Scientist: The target is a lipocalin/cytosolic fatty-acid binding domain-containing protein from Spodoptera.

Target sequence: MSFLGKEYKFERQENFEEFVKALGLPAEQTQGYLNYNPTLKYSKDGDTYTVTSVTAQGKKEVSFKSGVAFDETVAGVKVNTTYTVDGDTITQIQKSDDGVLTITRTFSGNEMVVTLKTNKWDGVATRYYKA

Starting minibinder sequence: SEEEDEKILKLMTFLMPGMGMSPEEFLEMLKEALRKAKGNPRLEKRLRFLIRVHKRNMREERKRKGLQ

Modelled complex:
Amino acid sequence: MSFLGKEYKFERQENFEEFVKALGLPAEQTQGYLNYNPTLKYSKDGDTYTVTSVTAQGKKEVSFKSGVAFDETVAGVKVNTTYTVDGDTITQIQKSDDGVLTITRTFSGNEMVVTLKTNKWDGVATRYYKA
Amino acid sequence: SEEEDEKILKLMTFLMPGMGMSPEEFLEMLKEALRKAKGNPRLEKRLRFLIRVHKRNMREERKRKGLQ
Repeated sequence: MSFLGKEYKFERQENFEEFVKALGLPAEQTQGYLNYNPTLKYSKDGDTYTVTSVTAQGKKEVSFKSGVAFDETVAGVKVNTTYTVDGDTITQIQKSDDGVLTITRTFSGNEMVVTLKTNKWDGVATRYYKA
Repeated sequence: SEEEDEKILKLMTFLMPGMGMSPEEFLEMLKEALRKAKGNPRLEKRLRFLIRVHKRNMREERKRKGLQ
């Protein structure tokens, strides 16, 4: 898998503000999301993938297994999340009572292109990263 | 209203894990927004409410984990 071990840095985004608006969030309450741009690195050990996120505040890791759904409560919101790895594509599906998020990460060369979709909007938001 | 503000917080909290943002990172984002809202009393009031409710939700989540 060509994406493992590379450090992907955010470059730019398209239609993300429209995506946030379609979820029903006012712009003034969502500005932090527009500026949340961690550097991302993916690793694999056996069947477990780990994404390492680096910001000015520090480093964190999140691990997942491809195709294995898990339930979590995040600050009072129940979500069901599945990551699926297929070649150079990682698809994240997050479901809750408030909607469905579909986030697709496509790796090619030293680039990662992330699309974000929701069942509440017919458009696509895109975030671009380069290693 | 507080009811609308709680609905806004739920939607923000729904997006939080999708973006990979932790509840602690989200809290710091709200605090920074409050600092930048200086001179806007209506926005300051809303942000103080959002911070209070988010902290409550984080405490409830810690309790749930502790029971597991």

The structures and outcomes here are all computational predictions, not experimental measurements.

In the first trial, does the binder gain or lose affinity with F14N?

Colleague: Neither; predicted affinity is about the same, so the starting design remains the current lead. F14, in the binder's first helix, rests against target S96, G99, V100 and L101. Asparagine gives up that packing, keeps the backbone hydrogen bond to target Q94 and adds a hydrogen bond to target D98. Binder T13 also loses touch with target V77. The new polar contact may offset these losses.

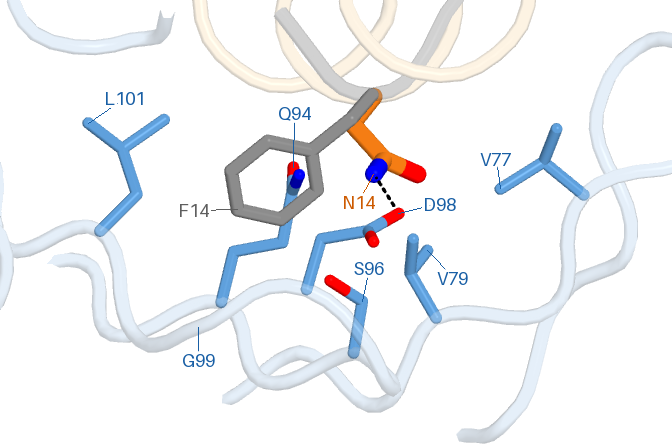
F14N near target Q94, S96, D98 and L101, with the old side chain gray, the new one orange and target residues blue. These views use one predicted model apiece and draw its polar contacts as dashes; the text follows the consensus of the predictions, so the two can differ.

Scientist: How does G18H compare with the current lead?

Colleague: It is predicted to underperform by a wide margin, and glycine stays. G18, in the binder's first helix, hydrogen bonds through its backbone to target Q94. With histidine, the binder cannot be placed reliably, so its contacts are unknown. A plausible inference is that there is no room for a ring where glycine has only a hydrogen.

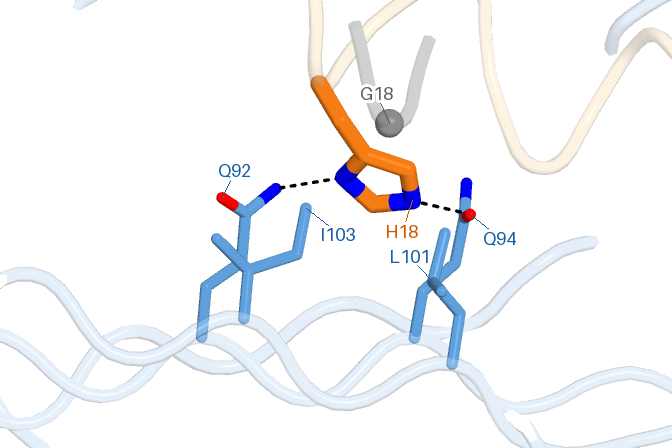
G18H with target Q92, Q94, L101 and I103.

Scientist: Is the F14L variant predicted to be the better binder?

Colleague: No, it is predicted to be worse and is dropped. Leucine keeps the backbone bond to target Q94 but lies against target D98 in place of the patch the ring covers. Binder K10 gains contact with target V77, while binder M12 stops packing against target Y33. A branched side chain may be a poor substitute for a flat ring here, even though both are hydrophobic.

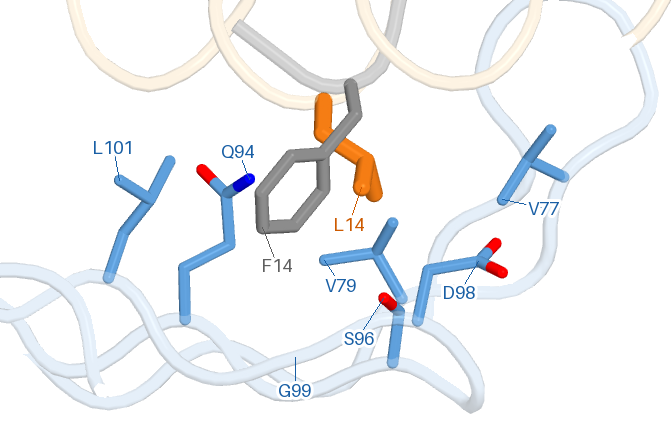
F14L with target V77, Q94, D98 and L101.

Scientist: Could L50G strengthen binding?

Colleague: No, binding is expected to stay level, and the current lead stands. L50, in the binder's third helix, only grazes target Q29, and glycine makes no lasting contact. Meanwhile binder L43 settles against that glutamine and binder R46 hydrogen bonds to it. The leucine seems to contribute little that its neighbours cannot replace.

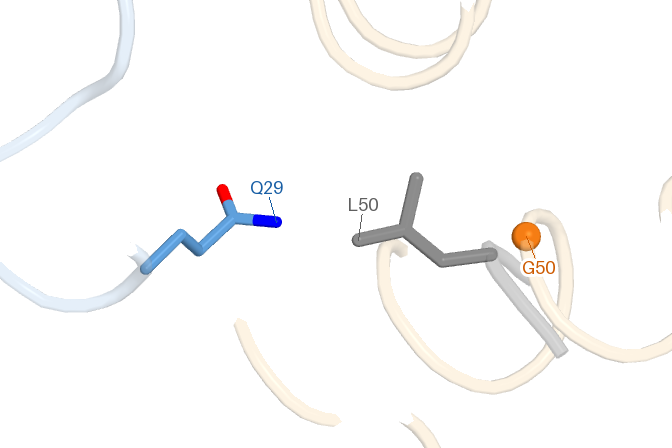
L50G with target Q29.

Scientist: Does F26W affect how the binder binds?

Colleague: It seems to: predicted binding weakens, so phenylalanine stays. Either ring, projecting from the binder's second helix, meets target Y33, and with tryptophan binder M29 also reaches target Y36. These contacts don't explain the decline, though the larger ring may be harder to accommodate.

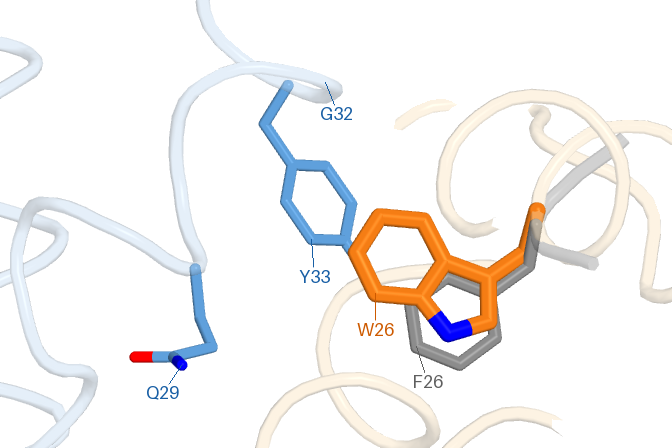
F26W with target Q29, G32 and Y33.

Scientist: Explain whether N40D gains or loses affinity against the current lead.

Colleague: Neither; computed affinity is essentially conserved, and the change is not kept. Position 40 lies in a binder loop, where neither asparagine nor aspartate has a persistent partner on the target. The added negative charge is probably too far away to matter.

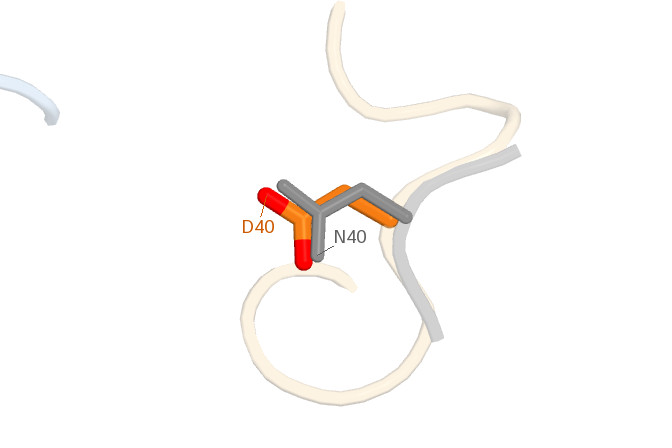
N40D, with no target residue close enough to be drawn.

Scientist: Tell me whether F14S gains or loses affinity.

Colleague: Neither; modelled affinity is about unchanged, and the binder keeps F14. Serine retains the backbone bond to target Q94 but none of the ring's packing. Binder K10 forms a salt bridge with target D97, which may compensate. Binder M12 loses its packing against target Y33, as it does with F14L, so that loss alone cannot explain leucine's result. Both polar replacements come with a new polar contact and leucine does not, which could be the difference.

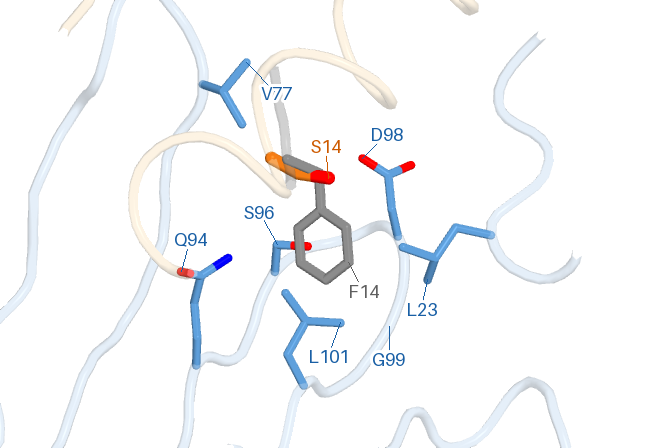
F14S with target Q94, S96, D98 and L101.

Scientist: Evaluate L50Q against the current lead.

Colleague: It probably outperforms it, according to the prediction, and becomes the current lead. Where leucine merely brushes target Q29, glutamine hydrogen bonds to it. Binder R46 bonds to the same residue, while binder L11 loses contact with target L25. The R46 bond also appears with L50G, without benefit, so the glutamine's own bond is the likelier cause. Two amides suit each other because each can donate and accept hydrogen bonds.

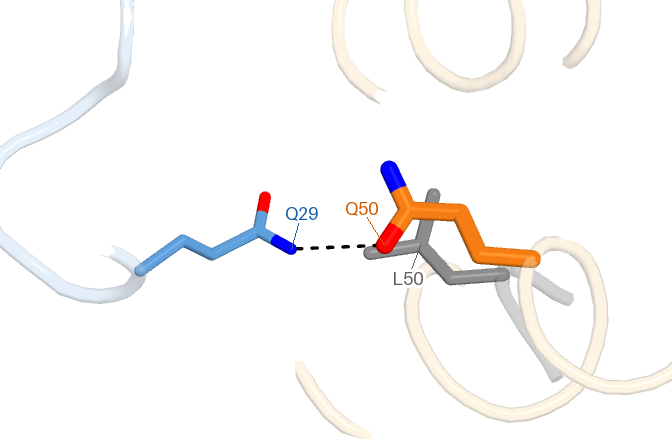
L50Q with target Q29.

Scientist: Is P17V, added to that design, predicted to give a better binder?

Colleague: Yes, it is predicted to be better, and it is carried forward with L50Q. Proline and valine both sit against target V74 and Q94, near the end of the binder's first helix. The differences lie elsewhere: binder G18 gains a backbone hydrogen bond to target Q92, and binder P23 meets target V74. Target Y33 loses its hydrogen bond to the backbone of binder M16 and its contact with binder F26. Removing proline's rigid ring may let the backbone settle more favorably.

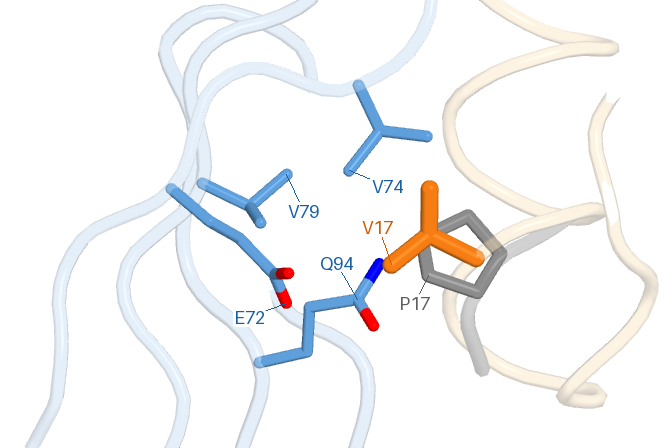
P17V with target E72, V74, V79 and Q94.

Scientist: Could N40D boost binding in this new background?

Colleague: No, predicted binding again stays level, and asparagine remains. Neither residue engages the target from this binder loop. The contact between binder P23 and target V74 disappears at no clear cost, which suggests it is not the main benefit of P17V.

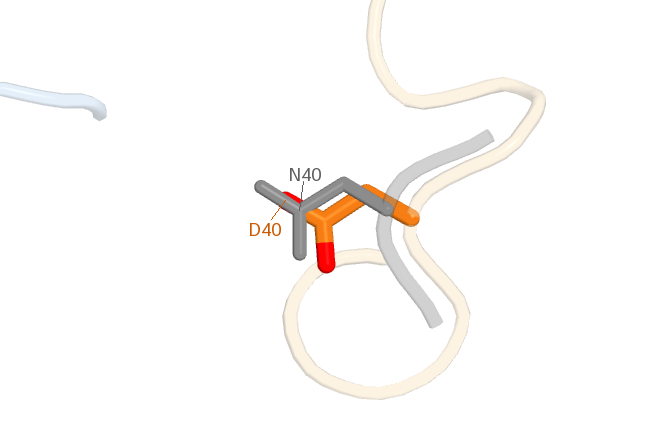
N40D, with no target residue near enough to appear.

Scientist: Tell me whether S22Q affects binding.

Colleague: It doesn't appear to in the prediction, so the current lead is unchanged. Binder S22, in the loop after the first helix, touches target K60, and glutamine does the same. The longer side chain finds no additional partner.

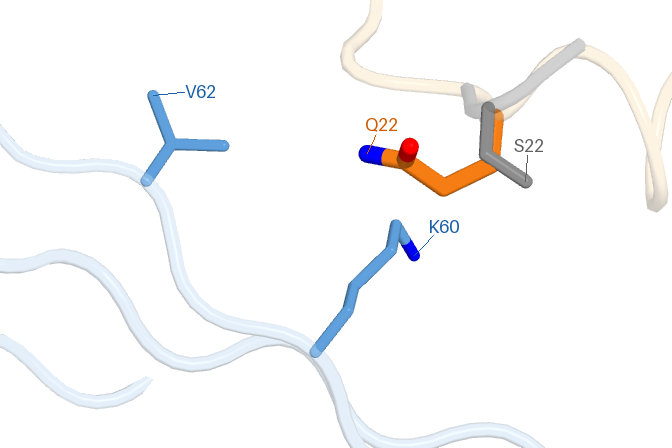
S22Q with target K60 and V62.

Scientist: Does K10I gain or lose affinity compared with the current lead?

Colleague: Neither; predicted affinity is roughly conserved, and lysine stays. At this position in the binder's first helix, both residues only skim target V77 and D98. Trading a charge for a hydrophobic group probably achieves little when so little of it is buried against the target.

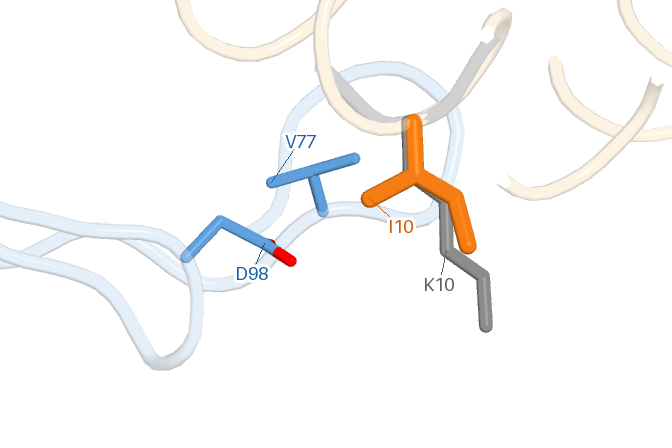
K10I with target V77 and D98.

Scientist: Does affinity rise or fall with L47T?

Colleague: Computed affinity stays about the same, and the change is left out. L47, in the binder's third helix, makes slight contact with target Q29. Threonine hydrogen bonds to that residue, and binder R46 presses against it too. However, binder L11, M12 and L15 lose packing with target G24, Y33 and V20, respectively. Losses along the first helix may cancel the gain on the third.

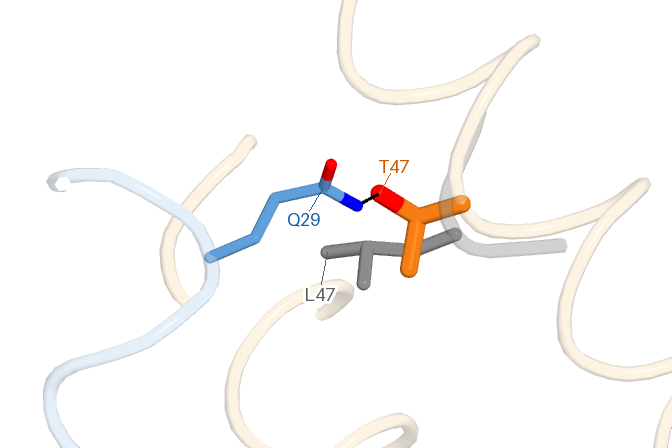
L47T with target Q29.

Scientist: How does V17I measure up to the current lead?

Colleague: It is predicted to roughly match it, so the binder keeps V17. Isoleucine preserves the contacts with target V74 and Q94 and extends to target V77 and V79, but binder M16 loses hold of target V74. This valine-rich patch seems to accept either branched side chain, with no net reward for the extra carbon.

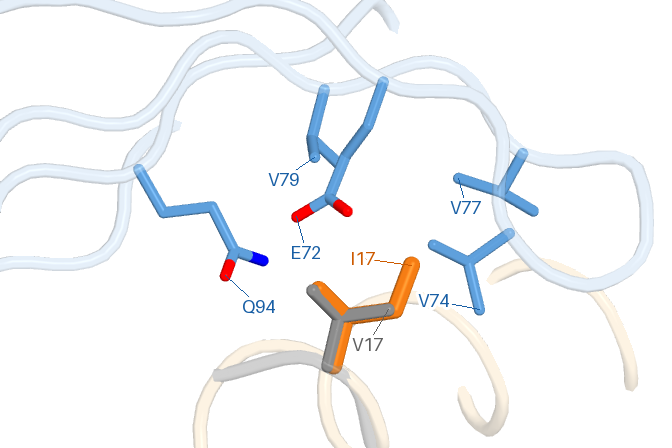
V17I with target V74, V77, V79 and Q94.

Scientist: Is the L11I variant predicted to be the better binder?

Colleague: Yes, it is predicted to bind better and becomes the current lead. L11, in the binder's first helix, touches target G24 and D98. Isoleucine keeps the glycine contact, leaves the aspartate and nestles against target L23 and L25. The side chains are the same size, so shape is the likely reason: branching nearer the backbone seems to give it hydrophobic neighbours in place of a charged one.

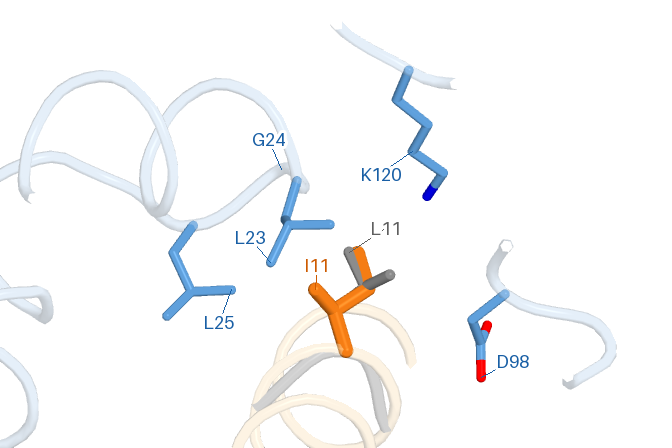
L11I with target L23, G24, L25 and D98.

Scientist: Could T13M tighten binding?

Colleague: No, it is expected to reduce binding, and threonine stays. Both residues lie against target V77 from the binder's first helix, so the contacts offer no explanation. Possibly the long, flexible methionine costs more to hold still without gaining a partner.

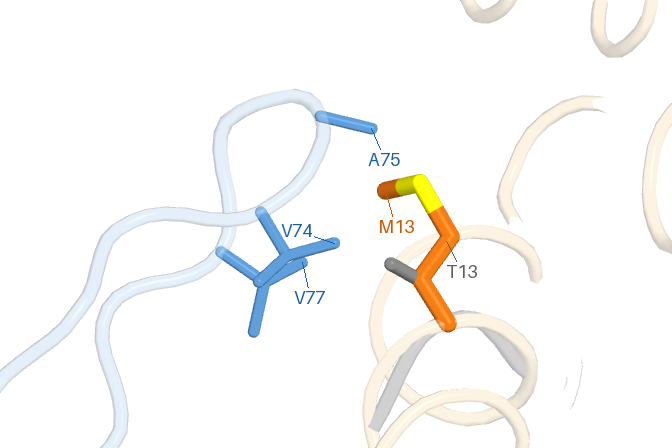
T13M with target V74, A75 and V77.

Scientist: Which design comes out best overall?

Colleague: The one carrying L50Q, P17V and L11I. It is predicted to bind far better than the start, and its interface is modelled with confidence.

Its sequence is: SEEEDEKILKIMTFLMVGMGMSPEEFLEMLKEALRKAKGNPRLEKRLRFQIRVHKRNMREERKRKGLQ

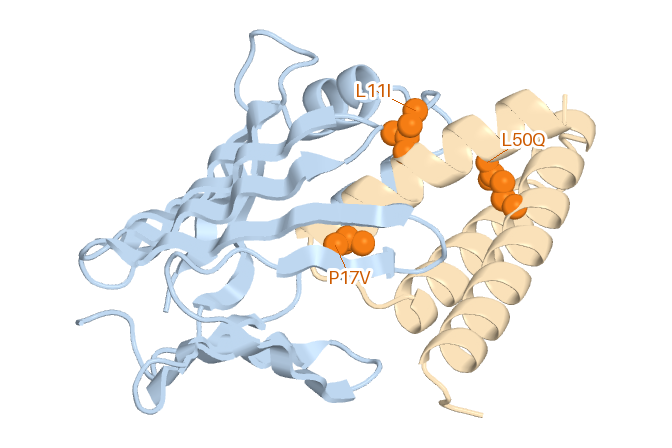
The whole final complex, with the target pale blue, the binder pale orange and the side chains changed by L11I, P17V and L50Q as orange spheres.

Scientist: What does this target want from a binder?

Colleague: The predictions favor a largely hydrophobic first helix with closely fitted side chains. That means isoleucine at binder position 11 against target L23 and L25, and valine or isoleucine at 17 beside target V74 and Q94. Glycine is favored at 18, where the backbone bonds to target Q92 and Q94. Binder M12, L15, M19, M21 and M29 gather around target Y33, though no trial tests them.

Polar contacts complete the modelled interface. Glutamine is favored at binder position 50, bonding to target Q29. Binder R46 forms a salt bridge with target E28, as does binder E25 with target K60, although neither is varied. Binder positions 10, 22, 40 and 47 tolerate the changes tried, and 14 does about as well with asparagine or serine as with phenylalanine.

On the binder, the predictions argue against leucine at 14, against enlarging 13 to methionine or 26 to tryptophan, and most strongly against histidine at 18.